Mutating a nanobody against an HAD family hydrolase

The target is an HAD family hydrolase: MIELISFDIDGTLEMGDPPGIITLDMVRHARQLGYLIGSCSDRPISVQTRLWDEQQIAVDFTVLKHRLEDVRSQFSATVYYHIGDTHADQYYAQQAGFHFIWAEAEDVRRHGPNFLQSLFQA

The starting nanobody, numbered sequentially along its chain: EVQLVESGGGLVQPGRSLTLSCAASGFTVSTYNMGWYRQAPGKQRELVAAIDGENTYDADSVKGRFTISRDNAKNSIYLQMNSLRPEDTALYYCAARRPGRGSRTYWGQGTQVTVSS

Predicted complex (target, then binder):
Amino acid sequence: MIELISFDIDGTLEMGDPPGIITLDMVRHARQLGYLIGSCSDRPISVQTRLWDEQQIAVDFTVLKHRLEDVRSQFSATVYYHIGDTHADQYYAQQAGFHFIWAEAEDVRRHGPNFLQSLFQA
Amino acid sequence: EVQLVESGGGLVQPGRSLTLSCAASGFTVSTYNMGWYRQAPGKQRELVAAIDGENTYDADSVKGRFTISRDNAKNSIYLQMNSLRPEDTALYYCAARRPGRGSRTYWGQGTQVTVSS
């Protein structure tokens, strides 16, 4: 049983601008747990790749935000999550059949992957 | 305090039109990303339409039938719903989010739209 997590960068990951609530240690933890992970952002692919390389995190994919559906066709997972901070993130997640999670503590705690829910418990 | 108050819902026949309103206070609608969402019983909440910066988004299920708009003078957004279908029956919510900051999403209490013969 493999689950997949797509991350927006800006407003979602701590390395984004603005920084978001998902830390890089949380991303590394997801990899250790066996999640497929990658980024889905309006930033150019080369920029996304450089950001991951700088953090020494090997990701499974990098896509532009309007191409999130490509991830669905490339991978086989039981659940597909997208974490983002805009209505555009919701829109593309909805189009691609991803479970959308707002990049905010309450939504991650209630609706995120189980390991993330545990990390945002008060 | 940010508040969003939806109005304009009701019972309508299929094929008819309805306009929803969302009055905002505590912020200026032109400075936030605004959206309309809906939730039918037993289903997940879904995006219907949004204005995110200068971009607008319309869900495939309503494309060509529903139009989001903004009136800065009244600090409000609207959803014009044309050619209503029974599957449009849902509780409709206004949502607001400050751009460029990972803060929180503000939700209204919702307005019910029921499309039935």

All structures and changes in binding described here are predicted, not measured.

1. Problem: Binder D58 in CDR2 grazes target Y91, and R104 in CDR3 grazes target E104. What is the expected binding outcome of D58F+R104H? Solution: Probably diminished binding, so the starting nanobody remains the template, the best design so far. Both new residues stay peripheral. Binder Y37 and D52 gain hydrogen bonds, but N33 loses its bond to target H87, and binder Y37 and L47 lose some packing. Those losses may explain the drop.

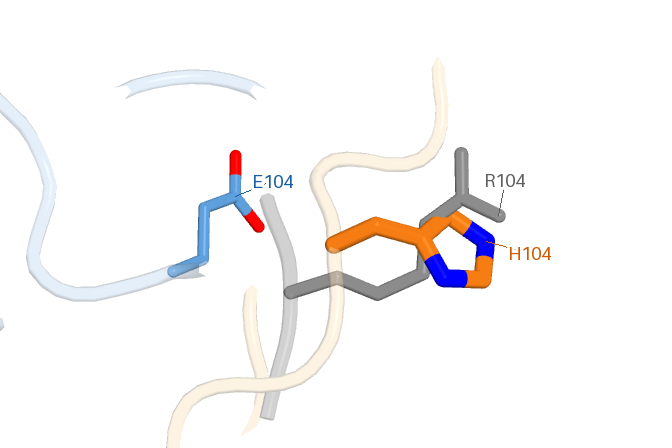
R104H beside target E104, with the old side chain gray, the new one orange and the target blue. Throughout, dashed lines are the polar contacts of just the one model drawn; the text counts only contacts that most of the models share.

2. Problem: Binder G100 in CDR3 lightly brushes target P18. Any binding penalty from G100P? Solution: Yes, a large predicted penalty. No reliable bound arrangement emerges. Proline restricts the backbone, so it may forbid a loop shape that glycine allows.

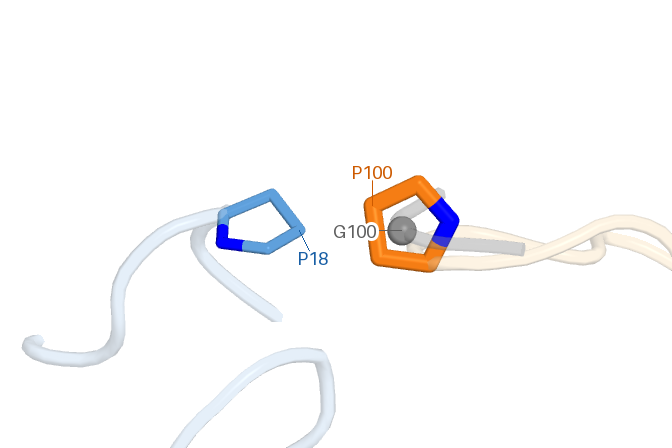
G100P with target P18.

3. Problem: Binder D52 in CDR2 rests against target H87 and hydrogen-bonds to the backbone of H87 and A88. Does D52E give better affinity than the template has? Solution: Yes, better predicted affinity, and this design becomes the template. E52 keeps the H87 contacts, though not the A88 bond here. Its extra length may let the same charge sit more comfortably.

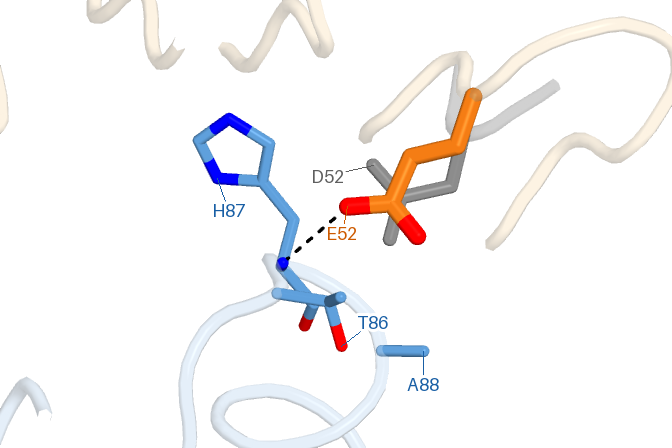
D52E with target T86, H87 and A88.

4. Problem: Binder R97 in CDR3 lies against target D85 and W102, hydrogen-bonds to the backbone of D85 and A103, and forms a salt bridge with E104. Is it true that R97H would leave binding unaffected? Solution: No, predicted binding would drop sharply. The binder cannot be placed with confidence. Histidine, shorter and mostly neutral, probably cannot span these partners.

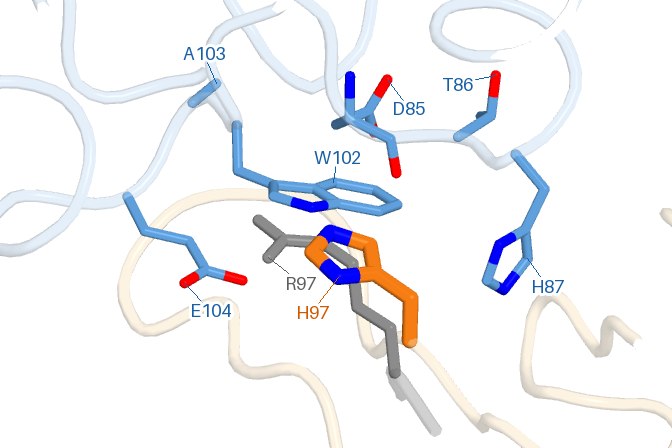
R97H with target D85, W102, A103 and E104 among the residues drawn.

5. Problem: Binder Y57 in CDR2 nestles against target A88, Y91 and Y92, while S103 in CDR3 skims target E104. With Y57F+S103G, is binding tightened or loosened? Solution: Greatly loosened, by the look of the prediction. F57 keeps the same partners and G103 still skims E104, so the contacts do not explain the result, and neither mutation can be singled out.

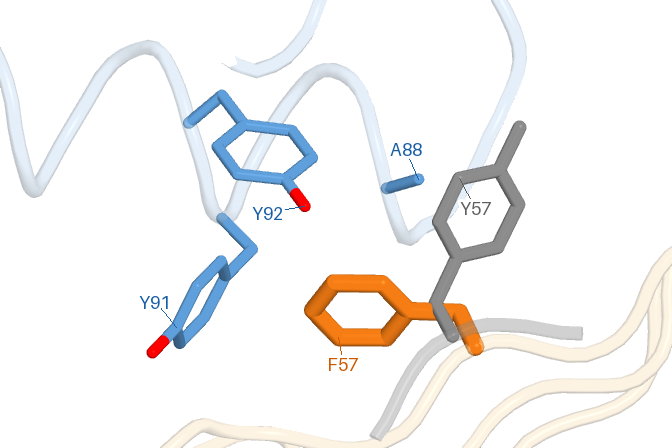
Y57F with target A88, Y91 and Y92, the old binder overlaid on the new pose.

6. Problem: Binder E52 holds target H87, and binder R97 engages target D85, W102, A103 and E104. What is the expected binding outcome of E52Y+R97D? Solution: Probably much diminished binding. The binder docks differently, with Y52 against target Y91, and D97 touching target H87 and bonding to the A88 backbone. Reversing the charge beside acidic D85 and E104 plausibly disfavors the original arrangement, though the bulky tyrosine may contribute.

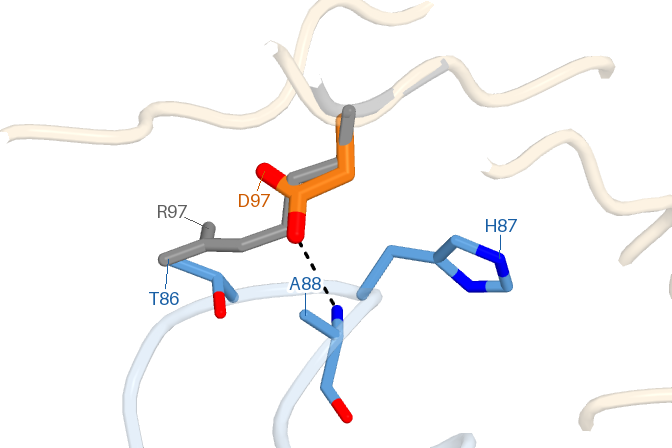
R97D with target T86, H87 and A88, the old binder overlaid on the new pose.

7. Problem: Binder A59 in CDR2 just reaches target Y91 and Q94, and A95 in CDR3 just reaches target H87. Any binding penalty from A59L+A95L? Solution: Yes, a predicted penalty. L95 now presses on H87, L59 only grazes Q94, and binder D60 gains a hydrogen bond to target Q95. Added contact does not account for a loss, although leucine might crowd H87.

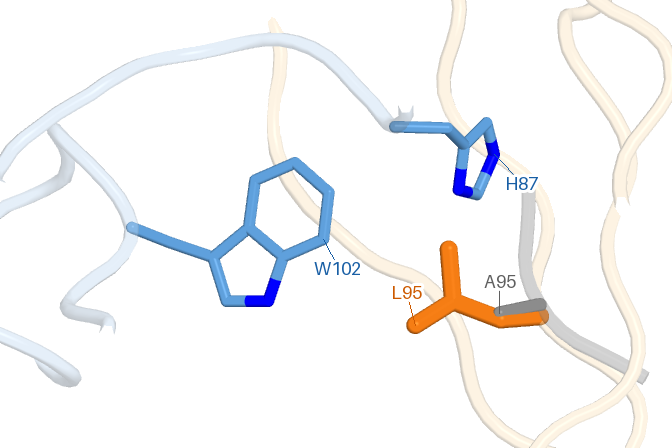
A95L with target H87 and W102.

8. Problem: Binder T105 in CDR3 hydrogen-bonds to target E104 through both backbone and side chain. Does T105D give better affinity than the template has? Solution: No, far poorer predicted affinity. No convincing complex forms, possibly because the new carboxylate repels E104.

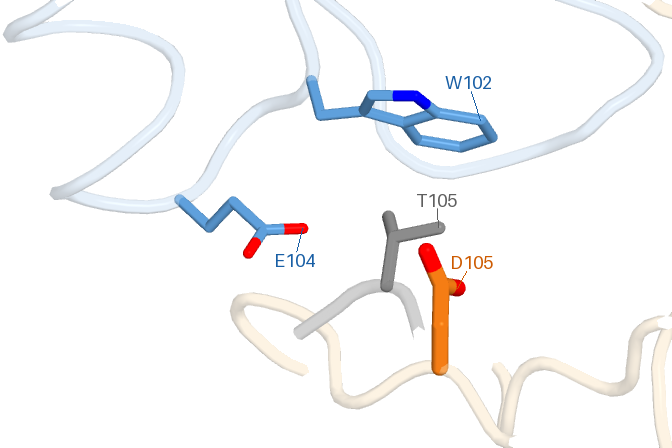
T105D with target W102 and E104.

9. Problem: Binder A59 brushes target Y91 and Q94, while binder R97 spans target D85, W102, A103 and E104. Is it true that A59L+R97K would leave binding unaffected? Solution: No, computed binding would fall steeply. L59 stays marginal, and binder D60 again bonds to target Q95. K97 preserves the packing and salt bridge but loses the bonds to the D85 and A103 backbone. This suggests that charge alone cannot replace arginine's guanidinium group, although A59L may share the blame.

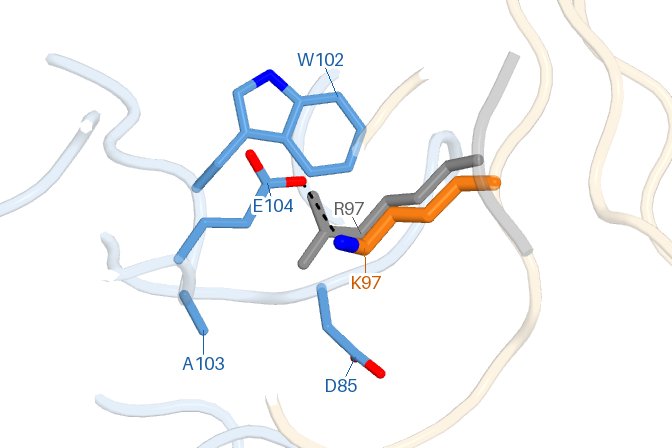
R97K with target D85, W102, A103 and E104.

10. Problem: Binder T105 is hydrogen-bonded to target E104 in the template. With T105N, is binding tightened or loosened? Solution: Loosened, as modelled, though less than with aspartate. N105 gives up the E104 bonds and leans on target W102. A polar amide is probably too poor a partner for that ring to repay the loss.

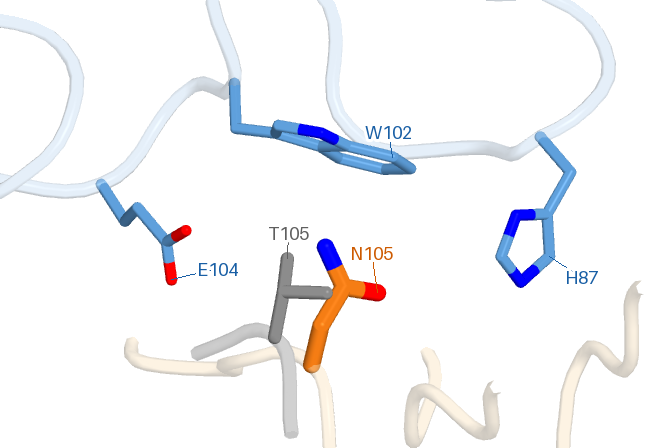
T105N with target H87, W102 and E104.

11. Problem: Binder N33 in CDR1 hydrogen-bonds through its backbone to target H87. What is the expected binding outcome of N33S? Solution: Probably much diminished binding. S33 keeps that bond, adds another to the H87 backbone and touches target T86. Binder D58, D60 and A95 also gain hydrogen bonds, while E52 stops resting against target H87. These changes, mostly gains, do not readily explain so large a drop.

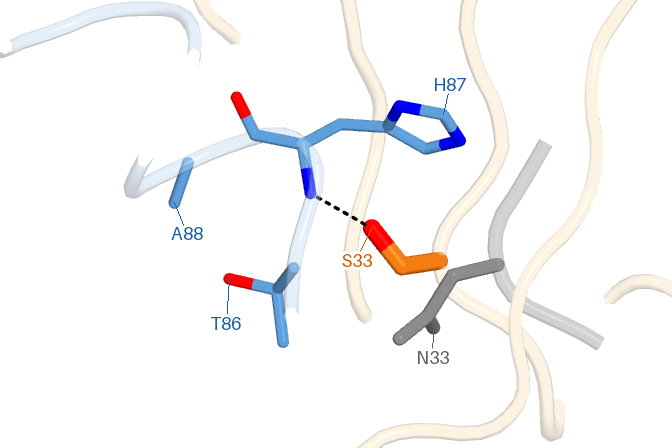
N33S with target T86, H87 and A88.

12. Problem: Binder G100 and S103 make only glancing contact with target P18 and E104, respectively. Any binding penalty from G100N+S103G? Solution: Yes, a heavy predicted penalty. The binder's placement becomes uncertain. Removing one glycine and introducing another may reshape CDR3, but the two effects cannot be separated.

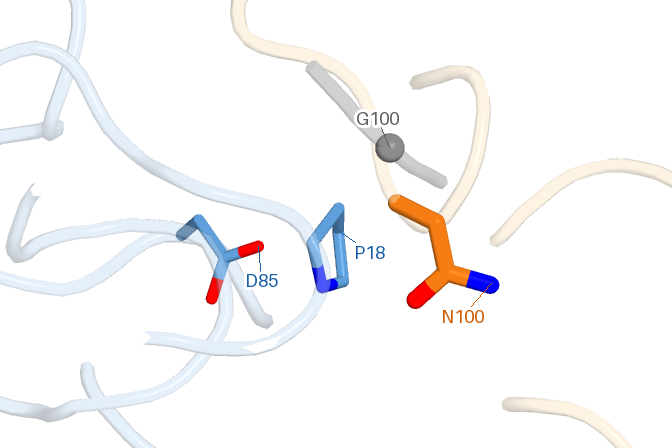
G100N with target P18 and D85.

13. Problem: Binder Y57 sits against target A88, Y91 and Y92, and binder T105 bonds to target E104. Does Y57N+T105N give better affinity than the template has? Solution: No, far poorer computed affinity. No dependable complex results. Since T105N alone costs less, losing the aromatic ring at 57 likely adds to the damage.

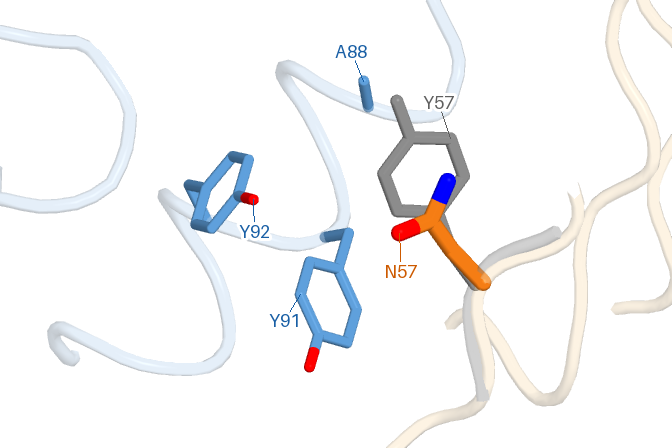
Y57N with target A88, Y91 and Y92, the variant overlaid on the template's pose.

14. Problem: The ring of binder Y57 covers target A88, Y91 and Y92. Is it true that Y57E would leave binding unaffected? Solution: No, binding is expected to drop sharply. The binder finds no well-defined position. A charged carboxylate presumably suits this largely nonpolar patch poorly.

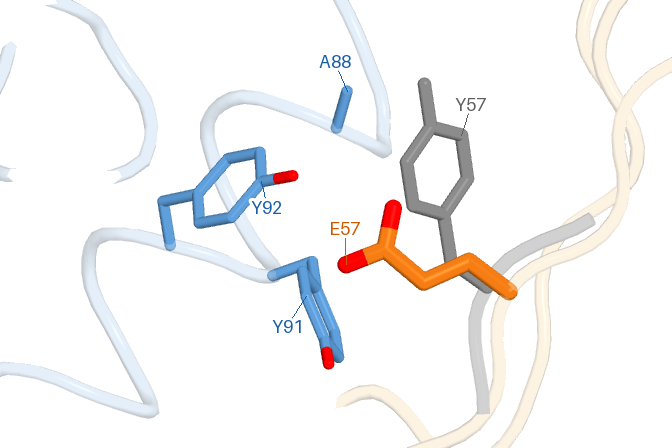
Y57E with target A88, Y91 and Y92, the variant overlaid on the template's pose.

15. Problem: Binder R101 in CDR3 scarcely meets target P18 and P19, while binder T105 bonds to target E104. With R101F+T105I, is binding tightened or loosened? Solution: Tightened, according to the prediction, and this design becomes the template. F101 settles on target loop residues G20 and I21, and I105 trades the E104 bonds for contact with target W102. Binder R97 shifts its salt bridge from target E104 to D85. Burying nonpolar surface probably helps, though neither mutation can be credited alone.

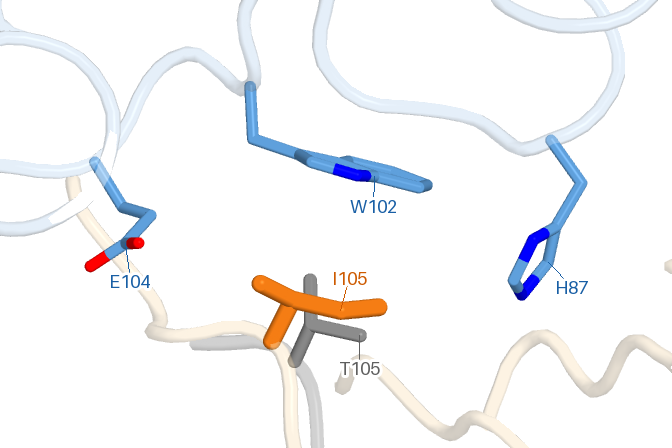
T105I with target H87, W102 and E104.

16. Problem: Binder A50 in CDR2 abuts target H87, and binder F101 lies on target G20 and I21. What is the expected binding outcome of A50L+F101Y? Solution: Probably much diminished binding. No trustworthy docking emerges. Leucine may crowd H87, or the added hydroxyl may fit poorly against the target loop.

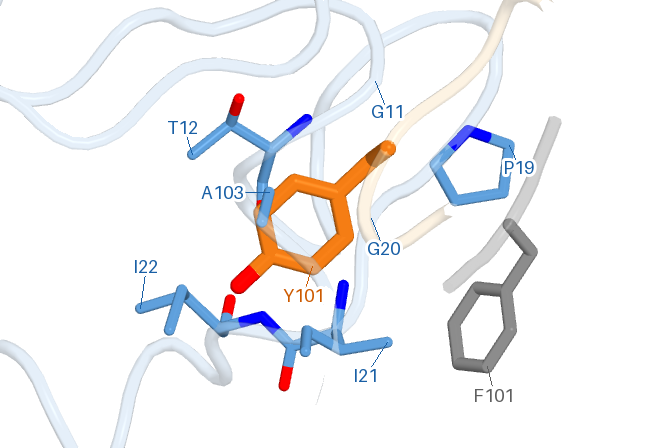
F101Y with target P19, G20, I21 and nearby residues, the variant overlaid on the template's pose.

The best design overall carries D52E+R101F+T105I and is predicted to bind far better than the start, with a confidently modelled interface: EVQLVESGGGLVQPGRSLTLSCAASGFTVSTYNMGWYRQAPGKQRELVAAIEGENTYDADSVKGRFTISRDNAKNSIYLQMNSLRPEDTALYYCAARRPGFGSRIYWGQGTQVTVSS

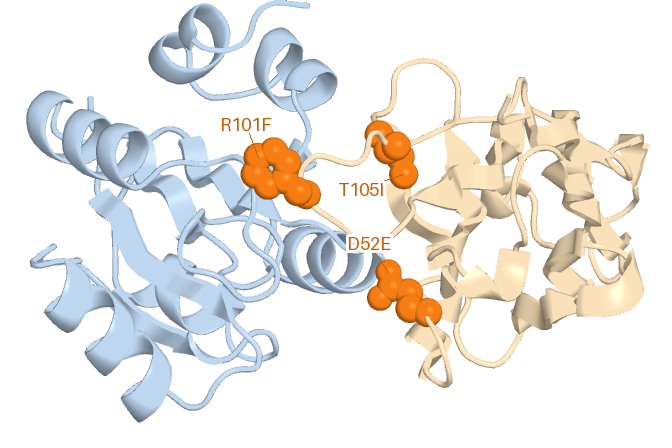
The final complex, with the target pale blue, the binder pale orange and the mutated side chains as orange spheres.

The predictions favor a binder that surrounds target H87 with N33, Y37, A50 and E52, while framework L47 meets target Q90, Y91 and Q94 along the same helix. On the binder, glutamate is preferred to aspartate at 52, and asparagine to serine at 33. Position 57 favors tyrosine against target A88 and Y91, and 97 favors arginine, which combines positive charge, packing and hydrogen bonds to the target backbone. Nonpolar F101 and I105, favored as a pair, cover target G20, I21 and W102.

The predictions argue against acidic residues at binder positions 57 and 105, against replacing R97 or G100 and, less certainly, against S103G or extra bulk at 50, 59 and 95. Extra hydrogen bonds alone do not ensure better predicted binding.